# Reading a nanobody interface with a DUF1579 protein

Our target is a DUF1579 domain-containing protein from Planctomycetaceae: MFDKPQAEHSWLDPLLGNWLTEAECQMGPGEPTHHSTGETICRSMEGMWYLLEGYGEEPEGGRWSTLMCLGYDSKKSCYTGTFVGSMMTHLWLYSNGVVSEGTKLILDTEGPNYHGEGMTSYKDIVELIDDSHWVLTSEMLTEEGEWQHIMTSHYRRKT

Our starting nanobody, numbered sequentially along its chain, is: EVQLVESGGGVVQPGRSLRLSCAASGFTFSDSTMHWVRQAPGKGLEWIGNIFPKGRKEYNPSLKSLVTISRDDSTNTLYLQMNSLRAEDTAIYYCAKTGYFWYHFVFGSINDYWGKGTLVTVSS

In silico complex, binder last:
């Protein structure tokens, strides 16, 4: 017997479709600001998982691709998922995902500490704006124990 | 193991000059881009400039006539020469090393290691 999608899975439905992606990233105070653009296609795996495939090209390097996979673990009552990209070998694992205020999905993850050694905690926050626009914001846990905003990505539906 | 140690700060009178040093260890200094950044009391971080491995320099346009960045790869030392100091130049001065990051599809440079800073106070 297959598990079936529930309301928590379909909360992700607004992400479906084809998107133009623009991101701005600053990895801390006094750091440079970086911009990147791309396209994202989000498809459903039978309503159970949502697959966001990103594509783009750096002006001087090459093509990149990404895959974000999001779902809902009904037994743990939380959102979960993964992120991988062609430019990195770190597998990002999303855990403890919760919807806040009806419009924000807050996902916990871990990744490289770019201001030093080892790993640190990150949050990715998916915010639904309207039918044609959603935003991903990201925060990084600093050595001082504070959450620092590092990235805003706008996803705007292709016409 | 990467260490950056600033020195040369202190109290100076307006109009004077000051040279700050940053001693580097734990990485190949001659291959690294290095930065100076400052933070005035109650203010955000302000980028001063950088110096690339082969000596090319970039400066914050508002500061370019007041500062000179140099490096000595034989002693793994980064320098900041400051001239005609003003009270508004009072700040903690940091050196930093360039590294790189990926977050999602964004690639960029980052100051991955910072020194603890040296305080410069310009007062009459």
């Amino acid at each position: 017997m297959f598990d079936k999608p529930q309301a928590e899975h379909s909360w992700l439905d607004p992400l479906l479709g084809n998107w133009l992606t623009e991101a701005e990233c600053q990895m801390g105070p006094g750091e440079p600001t970086h911009h990147s653009t791309g396209e994202t296609i989000c498809r459903s795996m039978e309503g159970m998982w949502y697959l966001l495939e990103g594509y783009g090209e750096e002006p001087e390097g090459g093509r990149w691709s990404t895959l974000m996979c999001l779902g809902y673990d009904s037994k743990k009552s939380c959102y979960t998922g993964t992120f991988v990209g062609s430019m990195m070998t770190h597998l990002w694992l999303y855990s403890n995902g919760v919807v806040s205020e009806g419009t924000k999905l807050i996902l916990d993850t871990e990744g490289p500490n770019y201001h030093g050694e080892g790993m640190t905690s990150y949050k990715d926050i998916v915010e639904l704006i309207d039918d044609s626009h959603w935003v991903l914001t990201s925060e990084m846990l600093t050595e001082e124990g504070e959450w620092q905003h590092i990235m805003t990505s706008h996803y705007r539906r292709k016409t | 193991e990467v260490q950056l140690v600033e020195s040369g700060g202190g109290v100076v009178q307006p109009g004077r000059s000051l040279r700050l040093s940053c001693a580097a260890s734990g990485f190949t200094f001659s291959d690294s881009t290095m930065h100076w950044v400052r933070q005035a009391p109650g203010k955000g971080l302000e980028w001063i400039g950088n110096i690339f491995p082969k000596g090319r320099k970039e400066y914050n346009p508002s500061l370019k006539s007041l500062v000179t960045i140099s490096r000595d790869d034989s002693t793994n030392t980064l320098y900041l020469q400051m001239n005609s100091l003003r009270a508004e130049d009072t700040a903690i001065y940091y050196c930093a090393k360039t590294g790189y990051f990926w977050y999602h599809f964004v690639f960029g440079s980052i100051n991955d290691y910072w020194g603890k800073g040296t305080l410069v106070t310009v007062s009459s």

All structures here are modeled, and every effect on binding is an estimate that no experiment has tested.

## CDR2 and the base of CDR3

We begin with phenylalanine in place of Asn50, in the nanobody's CDR2. This is predicted to strengthen binding, so we keep it. Neither side chain makes a steady contact with the target. New hydrogen bonds appear elsewhere, to the target's Gly30, His115 and Glu117, so the benefit may be indirect.

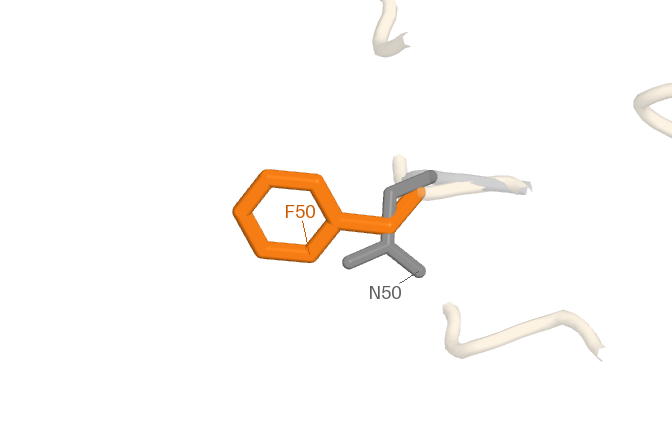
Phenylalanine replaces Asn50, with the old binder laid onto the new pose, the old side chain gray and the new one orange; target residues, blue in close-ups, are too distant to appear. Only one of the repeated predictions is pictured each time, with dashes for its possible hydrogen bonds; the text counts only contacts that most of the models share.

Next comes lysine in place of Gly99, at the base of CDR3. It is predicted to weaken binding, and the glycine stays. Gly99 has no stable contact to lose, and the lysine design cannot be placed reliably on the target, so the contacts offer no explanation.

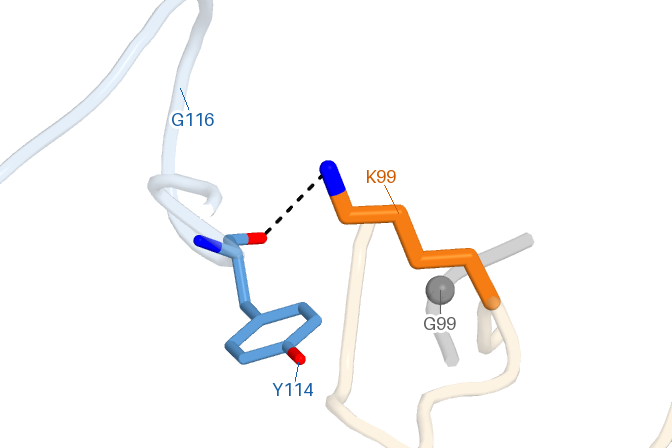
Lysine replaces Gly99, beside target Tyr114 and Gly116.

## The aromatic stretch of CDR3

Now take glutamate in place of Phe101, aspartate in place of Tyr103 and asparagine in place of Phe107. Together they are predicted to weaken binding greatly. In the best design so far, Phe101 lies against target Cys25, Met27, His34 and Tyr114. Tyr103 sits among target Trp92, Tyr122, Ser138, Ile150 and Met151 and hydrogen-bonds to Asp124, while Phe107 only grazes the surface. The new pose is uncertain. Burying charges among largely nonpolar neighbors is probably costly, but we cannot blame any one change.

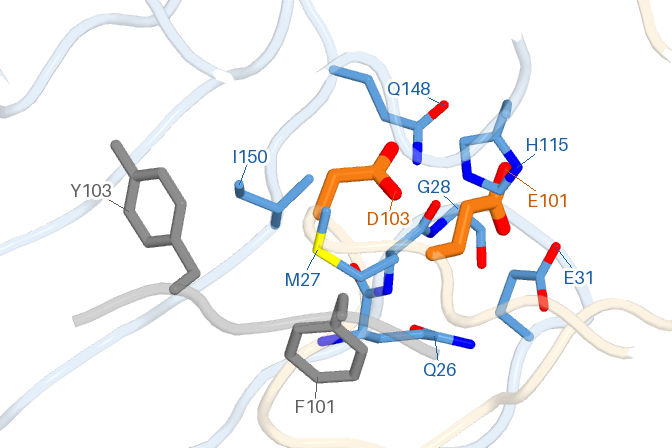
Aspartate replaces Tyr103 and glutamate replaces Phe101, laid onto the earlier pose near target Met27, Glu31, His115 and Ile150.

What about histidine in place of Phe105? We get a predicted weakening. The phenyl ring rests on the target's strands, at Thr21, Ala23, Ser36, Thr37 and Trp64. With histidine, no dependable pose emerges, which suggests that this patch prefers a larger, less polar ring.

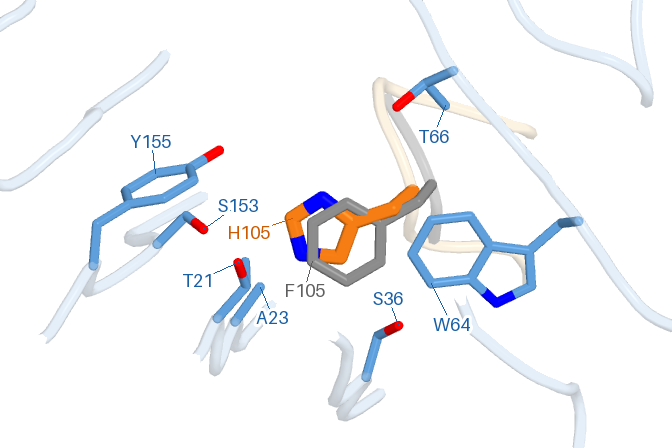
Histidine replaces Phe105, near target Thr21, Ala23, Ser36 and Trp64.

Another design has methionine in place of Phe101, histidine in place of Phe107 and isoleucine in place of Asn111. It is predicted to weaken binding sharply, so we still carry only Phe50 forward. Phe101's ring is gone, as is the Asn111 amide that hydrogen-bonds to the backbone of target Gly30. Either loss could matter, though the new pose is too uncertain to interpret.

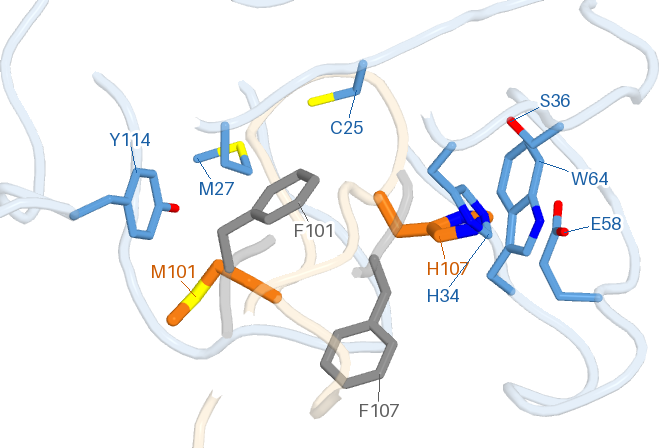
Methionine replaces Phe101 and histidine replaces Phe107, near target Cys25, His34, Glu58 and Tyr114.

## Around the target's Pro32, Ser36 and Glu60

Consider tryptophan in place of Phe52 and threonine in place of Lys57, both in CDR2, with glycine in place of Thr98 in CDR3. This combination is predicted to strengthen binding greatly, and all three changes go forward. Where Phe52 has no steady contact, the larger tryptophan reaches the target loop at Pro59 and Glu60. Positions 57 and 98 have no lasting target contact before or after. Meanwhile the nanobody's His35 and Trp47 settle against target Pro32, although the recent hydrogen bonds to His115 and Glu117 disappear. Broader packing may explain the gain, but the credit belongs to the set.

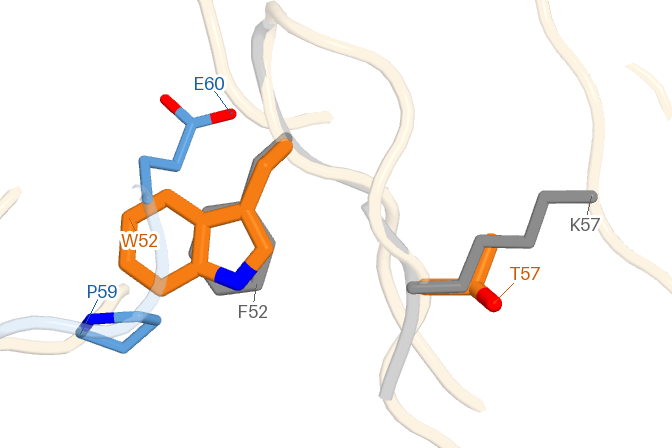
Tryptophan replaces Phe52 and threonine replaces Lys57, with the old binder laid onto the new pose and target Pro59 and Glu60 shown.

From there, histidine in place of Val106 in CDR3 is predicted to weaken binding severely. Valine fits against target Cys25 and Ser36, whereas histidine merely brushes Met87. The whole nanobody shifts, and its Phe105 loses target Ala23. A bulkier, polar ring apparently does not fit the valine's place.

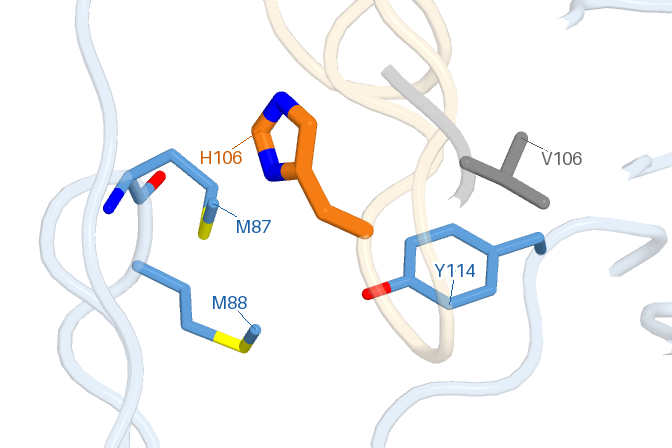
Histidine replaces Val106, with the old binder laid onto the new pose near target Met87, Met88 and Tyr114.

Back in CDR2, histidine in place of Phe50 is predicted to weaken binding. Notice that in the best design so far, Phe50 now touches the target, at Pro32 and His34. Histidine keeps only Pro32, and the nanobody's Trp52 loses target Pro59, although its Arg56 gains a salt bridge to Glu60. The phenyl ring seems to cover this surface better.

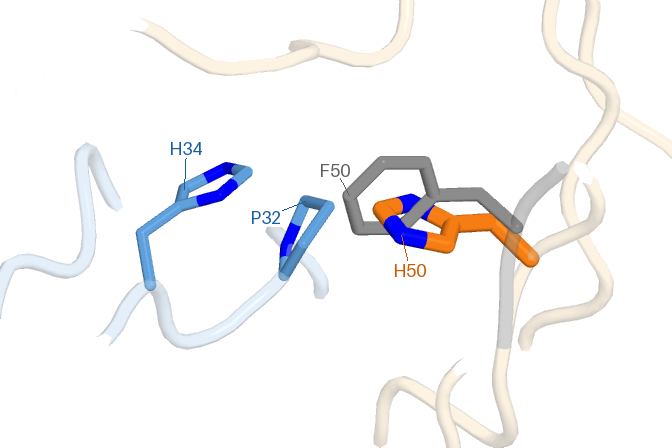
Histidine replaces Phe50, beside target Pro32 and His34.

Now combine asparagine in place of Phe50, alanine in place of Trp102 and methionine in place of Asn111. The prediction is weaker binding. Asn50 gives up the ring's packing. Ala102 still touches target Met87 and Met88 and keeps its backbone hydrogen bond to Tyr114. Met111 retains a backbone bond to target Glu31 but loses the side-chain bonds to Gly30 and Glu31. We cannot separate these effects, and we keep none of the changes.

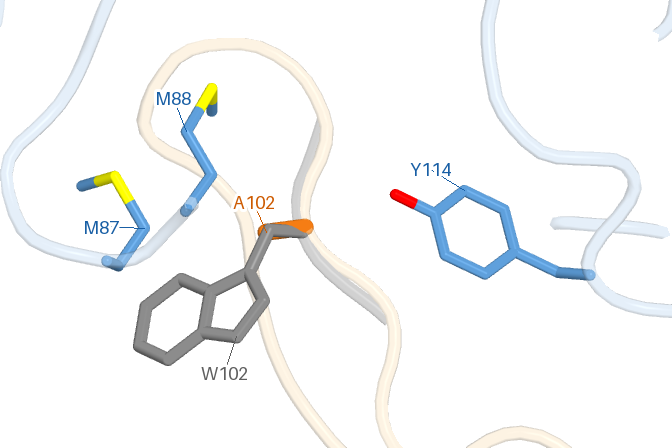
Alanine replaces Trp102, near target Met87, Met88 and Tyr114.

## The target's Tyr114 loop and Pro59 edge

On the best design so far, we revisit lysine in place of Gly99. This time it is predicted to strengthen binding, and we carry it forward. Glycine makes no steady contact, while lysine reaches out to hydrogen-bond with the backbone of target Tyr114. Why the reversal? The nanobody now differs at positions 52, 57 and 98, which may give lysine the room or orientation it needs. The same change can fare differently in different surroundings.

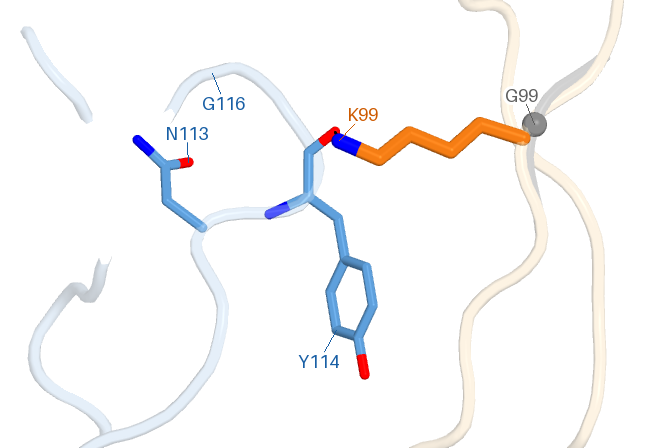
Lysine replaces Gly99, near target Asn113, Tyr114 and Gly116.

With valine in place of Phe101, predicted binding weakens greatly. The ring spans target Cys25, Met27, His34 and Tyr114, but valine reaches only Tyr114. The nanobody's His104 also slips from target Leu136 and Met151 toward Trp92. Here we see position 101 changed alone, and being hydrophobic appears insufficient without the ring's reach.

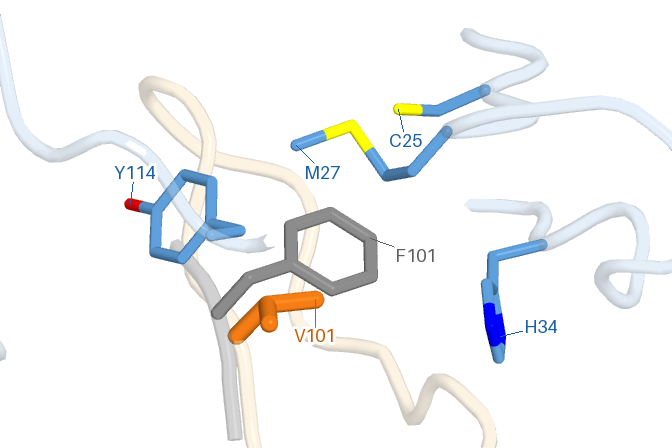
Valine replaces Phe101, among target Cys25, Met27, His34 and Tyr114.

Tyrosine in place of Trp52 leaves predicted binding about the same, so tryptophan stays. Both rings lean on target Pro59 and Glu60, although the nanobody's Lys54 loses its backbone hydrogen bond to Glu60. This loop seems content with either ring.

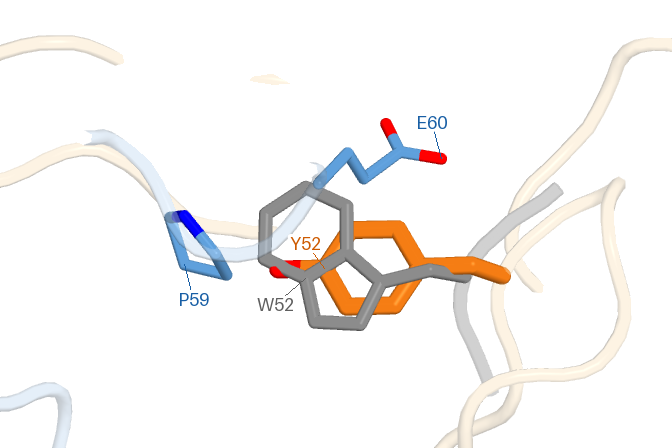
Tyrosine replaces Trp52, beside target Pro59 and Glu60.

## The returning side of CDR3

Lysine in place of Gly108 is predicted to weaken binding substantially. Glycine scarcely meets target His34, while lysine presses against Cys25 and Tyr114 and hydrogen-bonds to the Ile150 backbone. But look at the nanobody's other residues: Phe101 loses target Cys25, and Lys99 loses its bond to Tyr114. The long side chain probably crowds a site that is already filled.

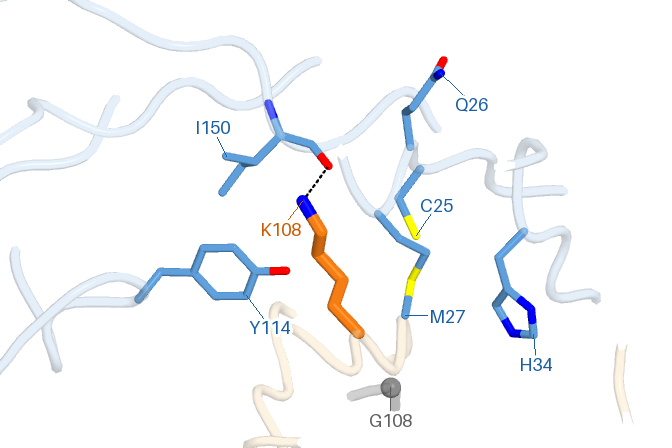
Lysine replaces Gly108, near target Cys25, His34, Tyr114 and Ile150.

How about arginine in place of Ile110? That is predicted to weaken binding by a wide margin. Isoleucine nestles among target Met27, Glu31, Tyr114 and His115. Arginine trades this packing for a salt bridge with Glu31 and a hydrogen bond to the Tyr114 backbone, which the nanobody's Lys99 releases. The new polar contacts apparently cannot repay those losses.

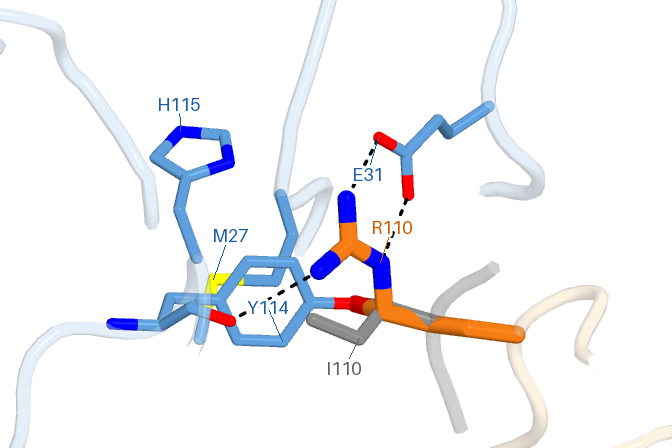
Arginine replaces Ile110, among target Met27, Glu31, Tyr114 and His115.

Take arginine in place of Phe101, leucine in place of Val106 and threonine in place of Asn111. Predicted binding is much weaker. Arg101 hydrogen-bonds to the target backbone at Tyr114 and Gly116, but abandons Cys25, Met27 and His34. Leu106 spreads across target Ala23, Cys25, His34 and Met151, and Thr111 loses the hydrogen bonds to Glu31. This fits a need for Phe101's ring, though the other changes may contribute.

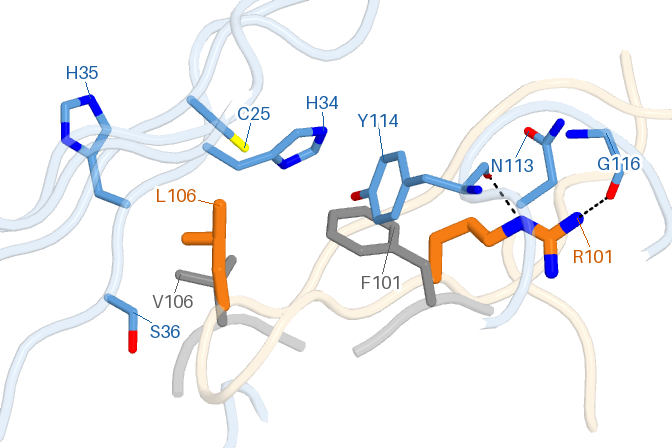
Leucine replaces Val106 and arginine replaces Phe101, near target Cys25, His34, Tyr114 and Gly116.

Leucine in place of Phe107 is predicted to make little difference, and we keep phenylalanine. The ring contacts target Glu58 and Met87, while leucine contacts Glu58 and Glu60. Nearby, the nanobody's Arg56 gains a salt bridge to Glu60 as its Lys54 lets go. Aromatic character seems dispensable here.

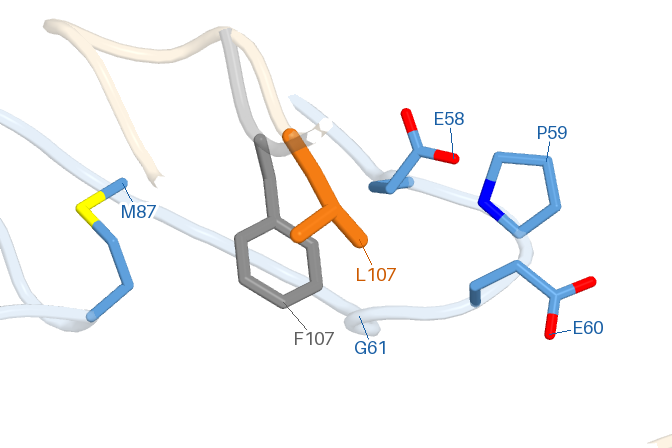
Leucine replaces Phe107, near target Glu58, Glu60 and Met87.

## The interface as a whole

The best design overall carries Phe50, Trp52, Thr57, Gly98 and Lys99, and is predicted to bind far more strongly than the start: EVQLVESGGGVVQPGRSLRLSCAASGFTFSDSTMHWVRQAPGKGLEWIGFIWPKGRTEYNPSLKSLVTISRDDSTNTLYLQMNSLRAEDTAIYYCAKGKYFWYHFVFGSINDYWGKGTLVTVSS

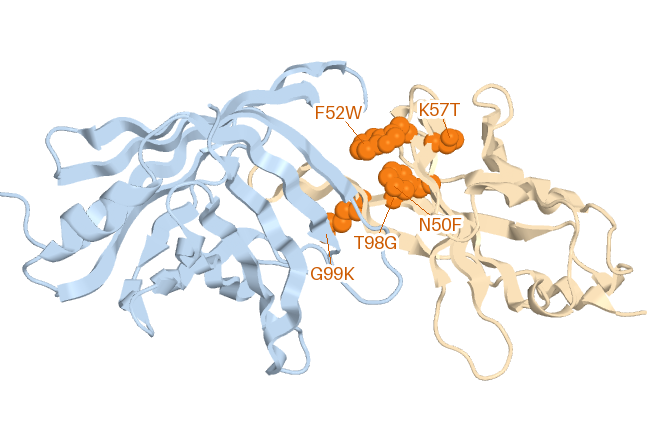
The whole complex shows the target in pale blue and the nanobody in pale orange, with side chains that differ from the start as orange spheres.

So what does this target want? The predictions favor a largely hydrophobic CDR3, with phenyl rings at 101 and 105, a compact valine at 106, glycine at 108 and isoleucine at 110. Position 107 accepts phenylalanine or leucine. The nanobody's Tyr103 and His104 combine packing with hydrogen bonds to target Asp124, and its Trp102 and Asn111 bond to target Tyr114 and Glu31, respectively, though no design isolates their contributions.

Around that core, the predictions favor phenylalanine at 50 against target Pro32 and His34, and tryptophan or tyrosine at 52 against Pro59 and Glu60. They favor lysine at 99 when the nanobody also has Trp52, Thr57 and Gly98. They argue against shrinking 101, putting histidine at 50, 105 or 106, and pushing long, charged side chains into 108 or 110, even when those bring new hydrogen bonds.